Scientist: The nanobody covers an acidic patch of actinorhodin polyketide synthase from Actinomycetes, where a short helix and nearby loops mix carboxylates with hydrophobic side chains.

The target is MATILSLDKLLALLSESAGEDESIDYTGDILDMEFEALGYDSLAMFNTVNRVERDYGISVGDDIVANAKTPRLLLAEINERLRAVG

The starting binder is QVQLVESGGGVVQPGRSLRLSCAASGSISSNANQGWYRQAPGKQRELVASINSKDDRINYADSVKGRFTISRDNSKNTMYLQMNSLKPEDTAVYYCYAFRRRIRSPDEFGALLYWGQGTQVTVSS

In silico complex, binder last:
């Protein structure tokens, strides 16, 4: 399916994977802030990527967590895969 | 509602030290992720150091590891960056930030990301 993952959806998945109970409205320029600066560790990132792979039926590779350190980069990698499937 | 004010920047010779402070007005709470970014002229911002709110884990950029130390004093609502063995490559405007991941109250609909105005650090031979 030709589906695009939005920033809002990514942030919702990140919150769930970090064990947070509520949705947080992010404002400002977080697209280029590193996940480490936003408080997300490798485990939260790994869980988020696994959730995206299950929910969207794609594979993004084992090294995406190490290479896509900001929301902009991660969305770009994921959405490239999603467009390729569609 | 929350303001961050950096201080402690200046012009120093290579090999010297500076201590930056980031004082917050208002409550940031212990749940905020905090840290420092810097931006040299003509360069993109880079993360220098961060403190994770959840477990107080500290991360440093490779270029400053072993020379810079981040800390915070929650009783004074202030974060610090001790910069030792300064090099010309450390010349930049240094910005502190605070990012809250969790909202405890529905009446906190304001910005979740706060930046200071920046303080200039110049290391000149």
């Amino acid at each position: 399916m030709a589906t695009i993952l939005s920033l809002d959806k990514l942030l919702a998945l990140l919150s769930e994977s970090a064990g947070e109970d509520e949705s947080i409205d992010y404002t400002g320029d977080i697209l280029d802030m590193e996940f480490e600066a936003l408080g997300y560790d490798s485990l939260a990132m790994f869980n988020t990527v696994n959730r995206v792979e299950r929910d969207y039926g794609i594979s993004v590779g084992d090294d995406i967590v190490a290479n896509a350190k900001t929301p902009r980069l991660l969305l770009a990698e994921i959405n490239e895969r999603l467009r390729a499937v569609g | 509602q929350v303001q961050l004010v950096e201080s402690g920047g200046g012009v120093v010779q290579p090999g010297r030290s500076l201590r930056l402070s980031c004082a917050a007005s208002g409550s940031i709470s212990s749940n905020a992720n905090q840290g420092w970014y810097r931006q040299a002229p003509g360069k993109q911002r880079e993360l220098v150091a961060s403190i994770n709110s959840k477990d107080d884990r500290i991360n440093y950029a490779d270029s400053v590891k072993g020379r810079f130390t981040i800390s915070r004093d929650n009783s004074k609502n202030t974060m610090y960056l001790q910069m030792n063995s300064l090099k010309p490559e450390d010349t930049a405007v240094y910005y502190c930030y605070a990012f809250r991941r969790r909202i405890r109250s529905p009446d906190e609909f304001g910005a979740l990301l706060y930046w200071g105005q920046g303080t200039q650090v110049t290391v000149s031979s």

Numbering is sequential along each chain, not by an antibody scheme. What holds them together?

Colleague: The structures and binding effects are all a model's predictions, plausible guesses rather than measurements. The binder's Tyr37, Leu47, Tyr97 and Trp115 cover the target's Met33, Glu34 and Ala37 between them. Binder Arg57 pairs with target Glu36, and binder Arg101 with target Glu20.

Scientist: What does D107K do in CDR3?

Colleague: Predicted affinity is higher, and it becomes the running best. Neither Asp nor Lys touches the target steadily, though binder Tyr37 gains a hydrogen bond to target Glu34. Positive charge may simply suit this acidic surface.

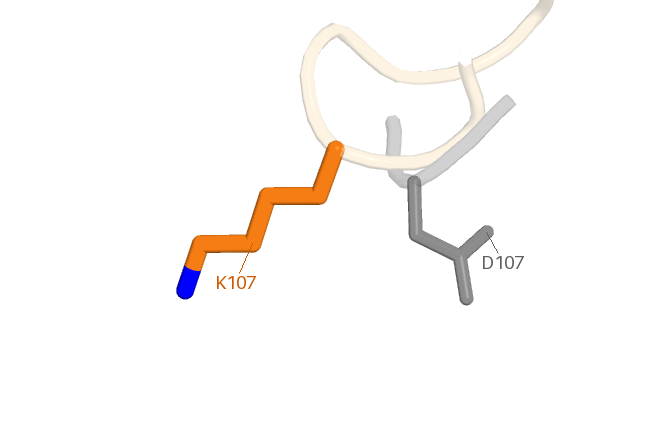
D107K, with no target residue close enough to draw; close-ups show old side chains gray, new ones orange and target residues blue. The close-ups each come from a single predicted structure, whose polar contacts are dashed; some don't hold up in repeat predictions, and the text doesn't count them.

Scientist: And R57K/F99G/L113I?

Colleague: That variant is expected to be a much weaker binder. In the running best, Arg57 in CDR2 pairs with target Asp41, while CDR3's Phe99 contacts target Ile30 and Leu38, and Leu113 meets target Met33. The variant cannot be placed reliably. Losing the ring could leave a cavity, but no edit is isolated.

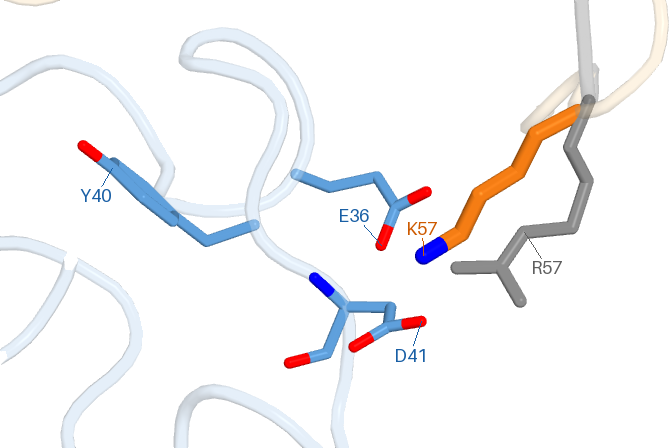
R57K, laid onto the earlier pose, with target Glu36, Tyr40 and Asp41.

Scientist: How about R101Y in CDR3?

Colleague: Predicted binding is weaker. Arginine forms a salt bridge with target Glu20 and lies against Leu38, Gly39 and Tyr40. Tyrosine hydrogen-bonds to Glu20 and touches Ile24 instead. Binder Lys54 picks up a salt bridge to Glu20, apparently without making up the loss.

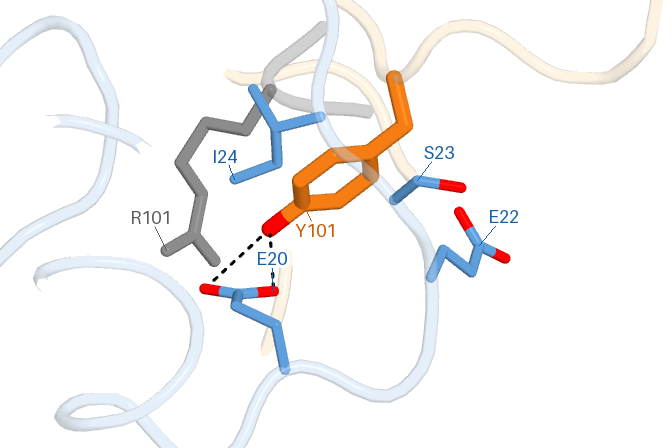
R101Y, the old binder laid onto the new pose, with target Glu20, Glu22, Ser23 and Ile24.

Scientist: What about S50T/N59S/L113F?

Colleague: It is inferior by the score. In CDR2, Thr50 grazes target Glu36 and Ala37 as serine does, and Ser59 hydrogen-bonds to Glu36 where asparagine rests against it. Phe113 keeps target Met33 and adds Leu38. The added contacts don't explain the decline.

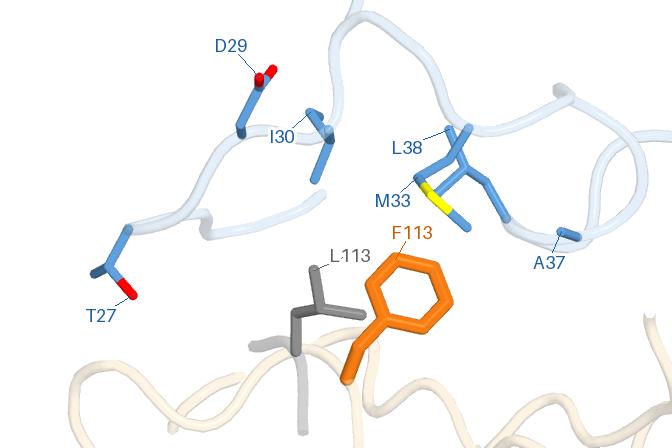
L113F near target Ile30, Met33, Ala37 and Leu38.

Scientist: And S105G/P106L/L113D, all in CDR3?

Colleague: This is computed to be highly unfavorable, with no dependable binding arrangement. The original Ser105 and Pro106 have no lasting target contact, whereas Leu113 touches target Met33. A carboxylate probably suits that hydrophobic spot poorly, but the other edits could also loosen the loop.

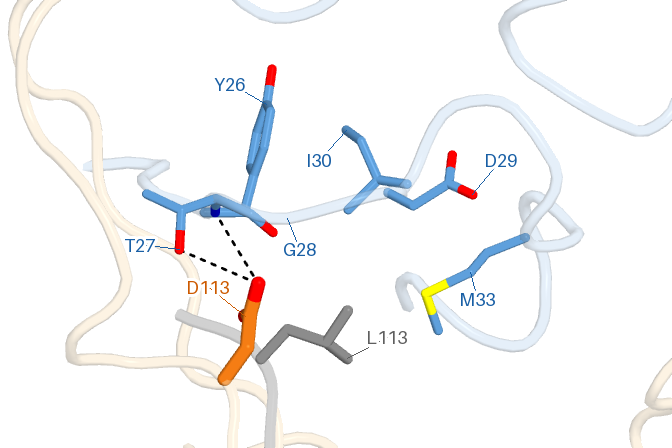
L113D near target Tyr26, Ile30 and Met33.

Scientist: What happens with Y97S/I103L/L113I?

Colleague: Predicted affinity is far lower, and the binder's placement is uncertain. In the running best, Tyr97 covers target Met33 and Ala37 and hydrogen-bonds to the Ala37 backbone, Ile103 contacts target Ile24, and Leu113 meets Met33. Serine lacks tyrosine's reach, though these CDR3 edits cannot be separated.

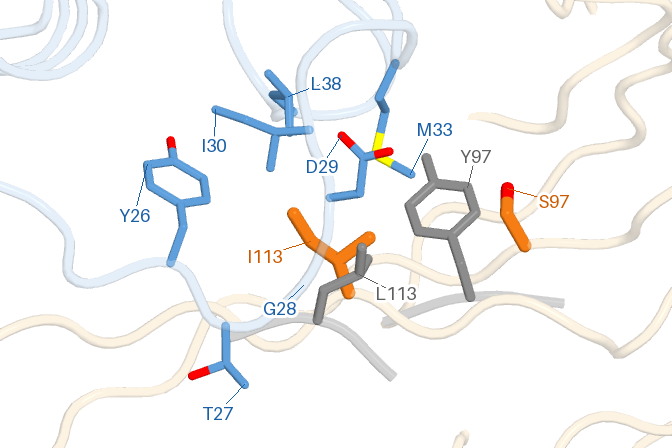
L113I and Y97S near target Tyr26, Ile30, Met33 and Leu38.

Scientist: And L112S in CDR3?

Colleague: It is superior by the score and joins D107K in the running best. Leucine and serine both lie against target Tyr26, so the contacts offer no explanation.

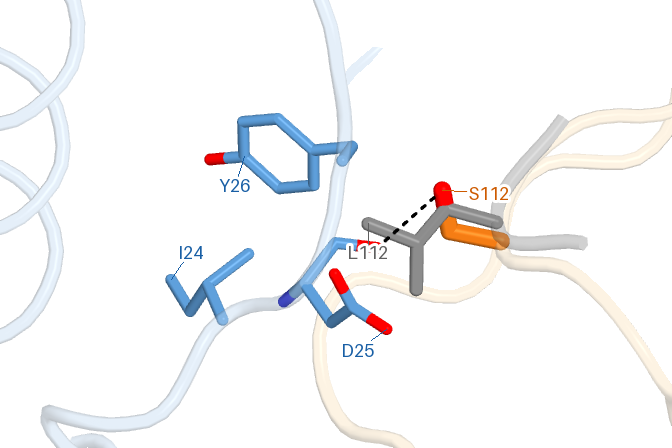
L112S with target Ile24, Asp25 and Tyr26.

Scientist: What does E108S/F109L/G110R do to that loop?

Colleague: Predicted binding is stronger, so all three are carried forward. None of the old residues holds a steady target contact. Now Ser108 brushes target Glu22 and Ser23, while Leu109 contacts Glu22 and Ile24 and forms backbone hydrogen bonds with Ser23 and Asp25. Arg110 makes a salt bridge with target Asp25 and touches Thr27. Binder Lys107 also bonds to Ser23, and binder Arg101 trades packing on target Tyr40 for a hydrogen bond. CDR3 seems to pair with the target's strand as in a beta sheet, a result belonging to the edits together.

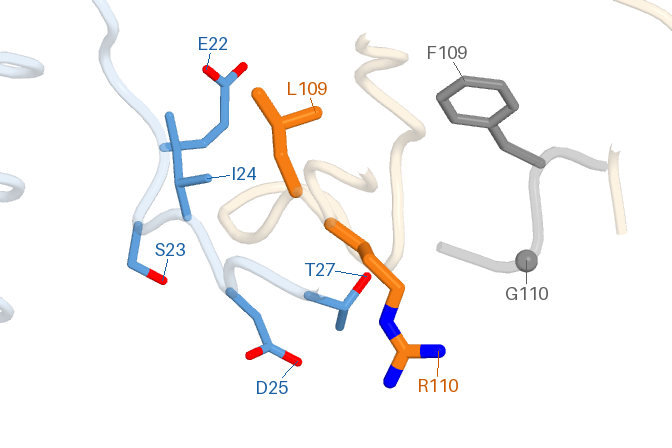
F109L and G110R, the old binder laid onto the new pose, with target Glu22, Ser23, Ile24, Asp25 and Thr27.

Scientist: What about L113V alone?

Colleague: It is expected to be a much weaker binder than the new running best. Valine keeps leucine's backbone bond to target Thr27 and its contacts with Ile30 and Met33, and adds Gly28. Binder Tyr37, however, loses Met33. The shorter, beta-branched side chain may fit this cluster less well, though the contacts change little for so large a drop.

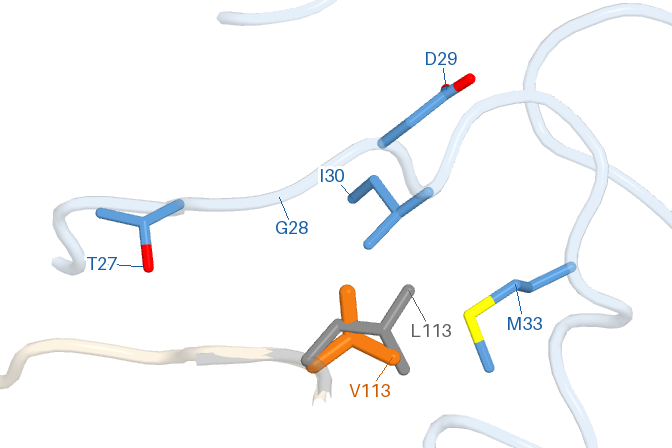
L113V near target Thr27, Gly28, Ile30 and Met33.

Scientist: And A111I, also in CDR3?

Colleague: That is computed to be unfavorable. Isoleucine retains alanine's backbone bonds to target Asp25 and Thr27 and its contact with Tyr26, and reaches Leu11. Despite other small gains, binder Phe99 loses Tyr26, and binder Arg101 loses its salt bridge to target Glu20. The bulk may displace neighbors.

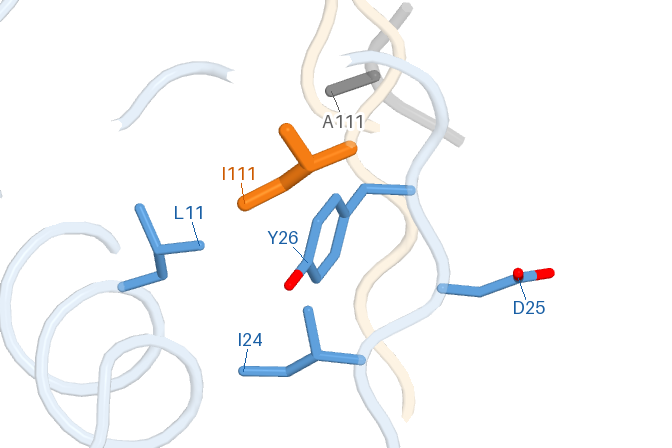
A111I with target Leu11, Ile24, Asp25 and Tyr26.

Scientist: How does S50N/A111Y/S112H fare?

Colleague: Predicted affinity is lower. Asn50 bonds to the backbone of target Glu36, which serine only skims. Tyr111 keeps the strand pairing and adds target Leu11, Ile24 and Tyr40, but His112 gives up the hydrogen bond Ser112 now makes to target Thr27. The same Phe99 and Arg101 contacts vanish as with A111I, consistent with crowding at binder position 111.

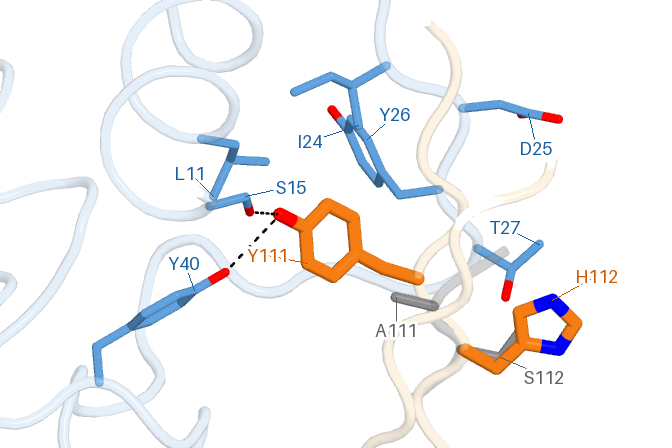
A111Y and S112H near target Leu11, Ile24, Tyr26, Thr27 and Tyr40.

Scientist: And K107G?

Colleague: Predicted binding is much weaker. Glycine keeps one backbone hydrogen bond to target Ser23 but loses the other bond to that residue, and binder Arg110 leaves target Thr27. Binder Arg45 gains a bond to the backbone of target Asp32. Lost positive charge would fit the D107K result, and flexibility may also matter.

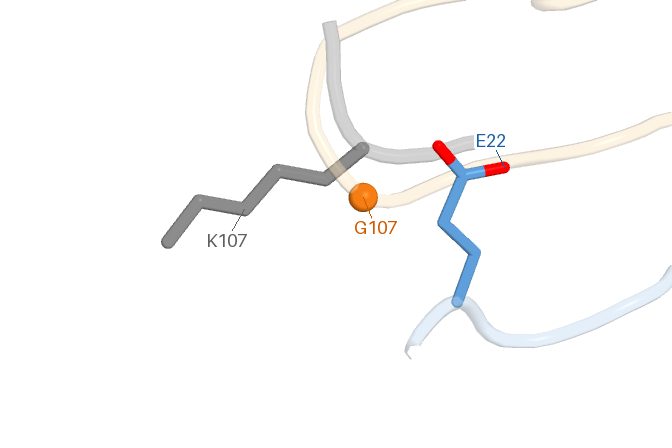
K107G with target Glu22.

Scientist: What about R57Y/R104N/R110D?

Colleague: It is inferior by the score. Tyr57 replaces arginine's salt bridge to target Glu36 with a hydrogen bond and touches Asp41. Asn104 loses a glancing contact with target Asp25, and Asp110 loses both the Asp25 salt bridge and Thr27. Removing three positive charges and adding a negative one plausibly works against this acidic patch.

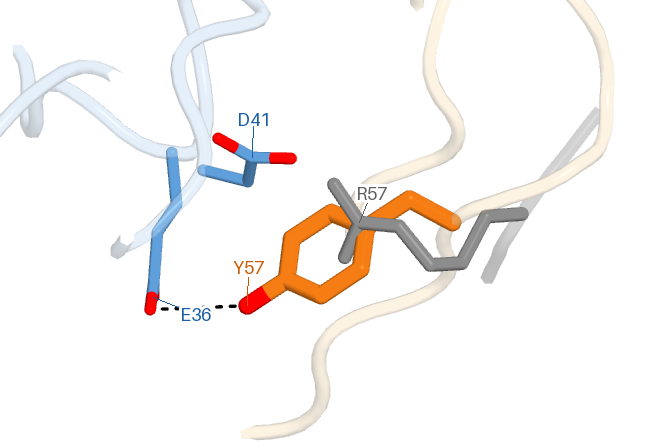
R57Y with target Glu36 and Asp41.

Scientist: And R101G?

Colleague: That is computed to be strongly unfavorable. Arginine links target Glu20, the Leu38 backbone and Tyr40, while glycine holds none of them. Binder Asn33 bonds to Leu38 instead, but binder Lys107 and Leu109 lose their bonds to target Ser23, suggesting that arginine also steadies the loop.

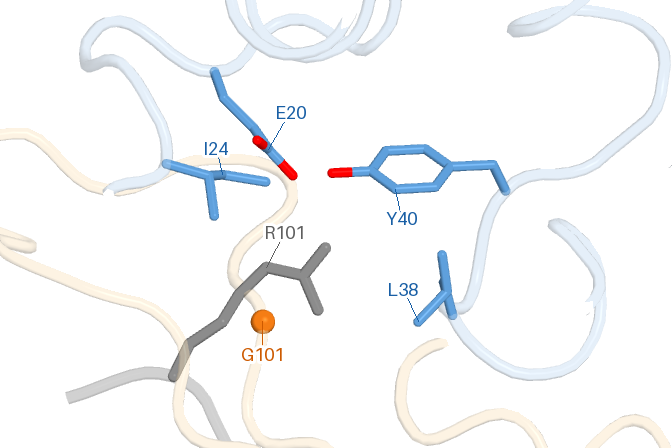
R101G with target Glu20, Ile24, Leu38 and Tyr40.

Scientist: What does N33Y do in CDR1?

Colleague: Predicted affinity is far lower. Asparagine only skims target Ala37, Leu38 and Gly39. Tyrosine presses on Leu38 and Gly39, and binder Arg110 loses target Thr27. The ring may be too large here, but the contacts hardly account for the size of the effect.

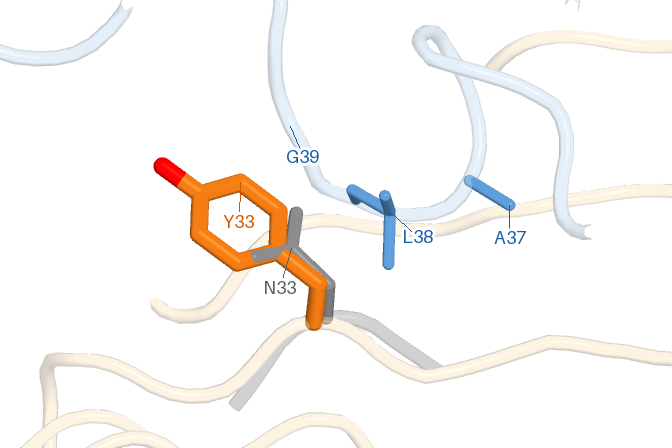
N33Y with target Ala37, Leu38 and Gly39.

Scientist: And R101N?

Colleague: It is expected to be a far weaker binder. Short, neutral asparagine scarcely reaches target Glu20 and drops arginine's bonds to Leu38 and Tyr40. Binder Lys54 takes up Glu20, but CDR3 loses contacts with target Ser23, Thr27 and Ile30. Together with tyrosine and glycine, this suggests the position needs both length and positive charge.

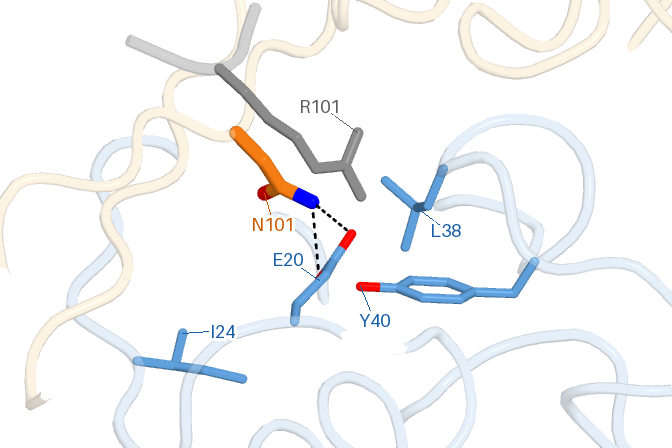
R101N with target Glu20, Ile24, Leu38 and Tyr40.

Scientist: Which design is best overall?

Colleague: The one carrying D107K/E108S/F109L/G110R/L112S. Its predicted binding is far stronger than the starting design's, with moderate confidence in the interface.

Its sequence is QVQLVESGGGVVQPGRSLRLSCAASGSISSNANQGWYRQAPGKQRELVASINSKDDRINYADSVKGRFTISRDNSKNTMYLQMNSLKPEDTAVYYCYAFRRRIRSPKSLRASLYWGQGTQVTVSS

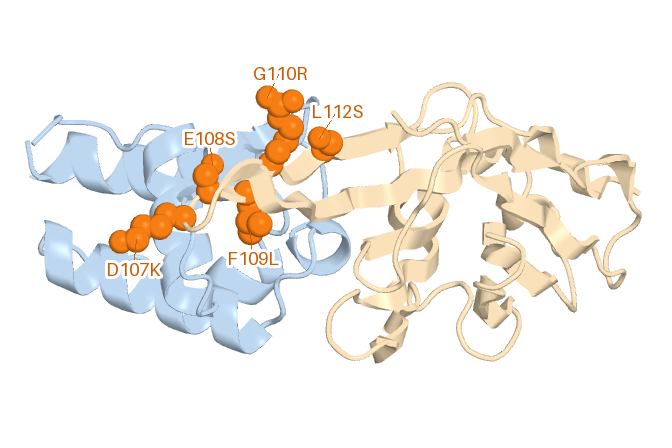
The final complex, target pale blue and binder pale orange, with side chains that differ from the start as orange spheres.

Scientist: So what does this target want from a binder?

Colleague: The predictions favor a CDR3 whose backbone pairs with target Ser23, Asp25 and Thr27, with leucine at binder position 109, a small alanine at 111 and serine at 112. They favor positive charge, with binder Arg101 facing target Glu20, Arg110 facing Asp25, Arg57 facing Glu36, and lysine at 107. The hydrophobic patch around target Met33, Ala37 and Leu38 is covered by the binder's Tyr37, Leu47, Tyr97, Phe99, Leu113 and Trp115. Support is clearest for Arg101, Lys107, Ala111, Leu113 and Asn33, where single edits lower predicted affinity. The predictions argue against removing positive charge, shortening Leu113, or adding bulk at binder positions 33 and 111, even when that bulk makes new contacts.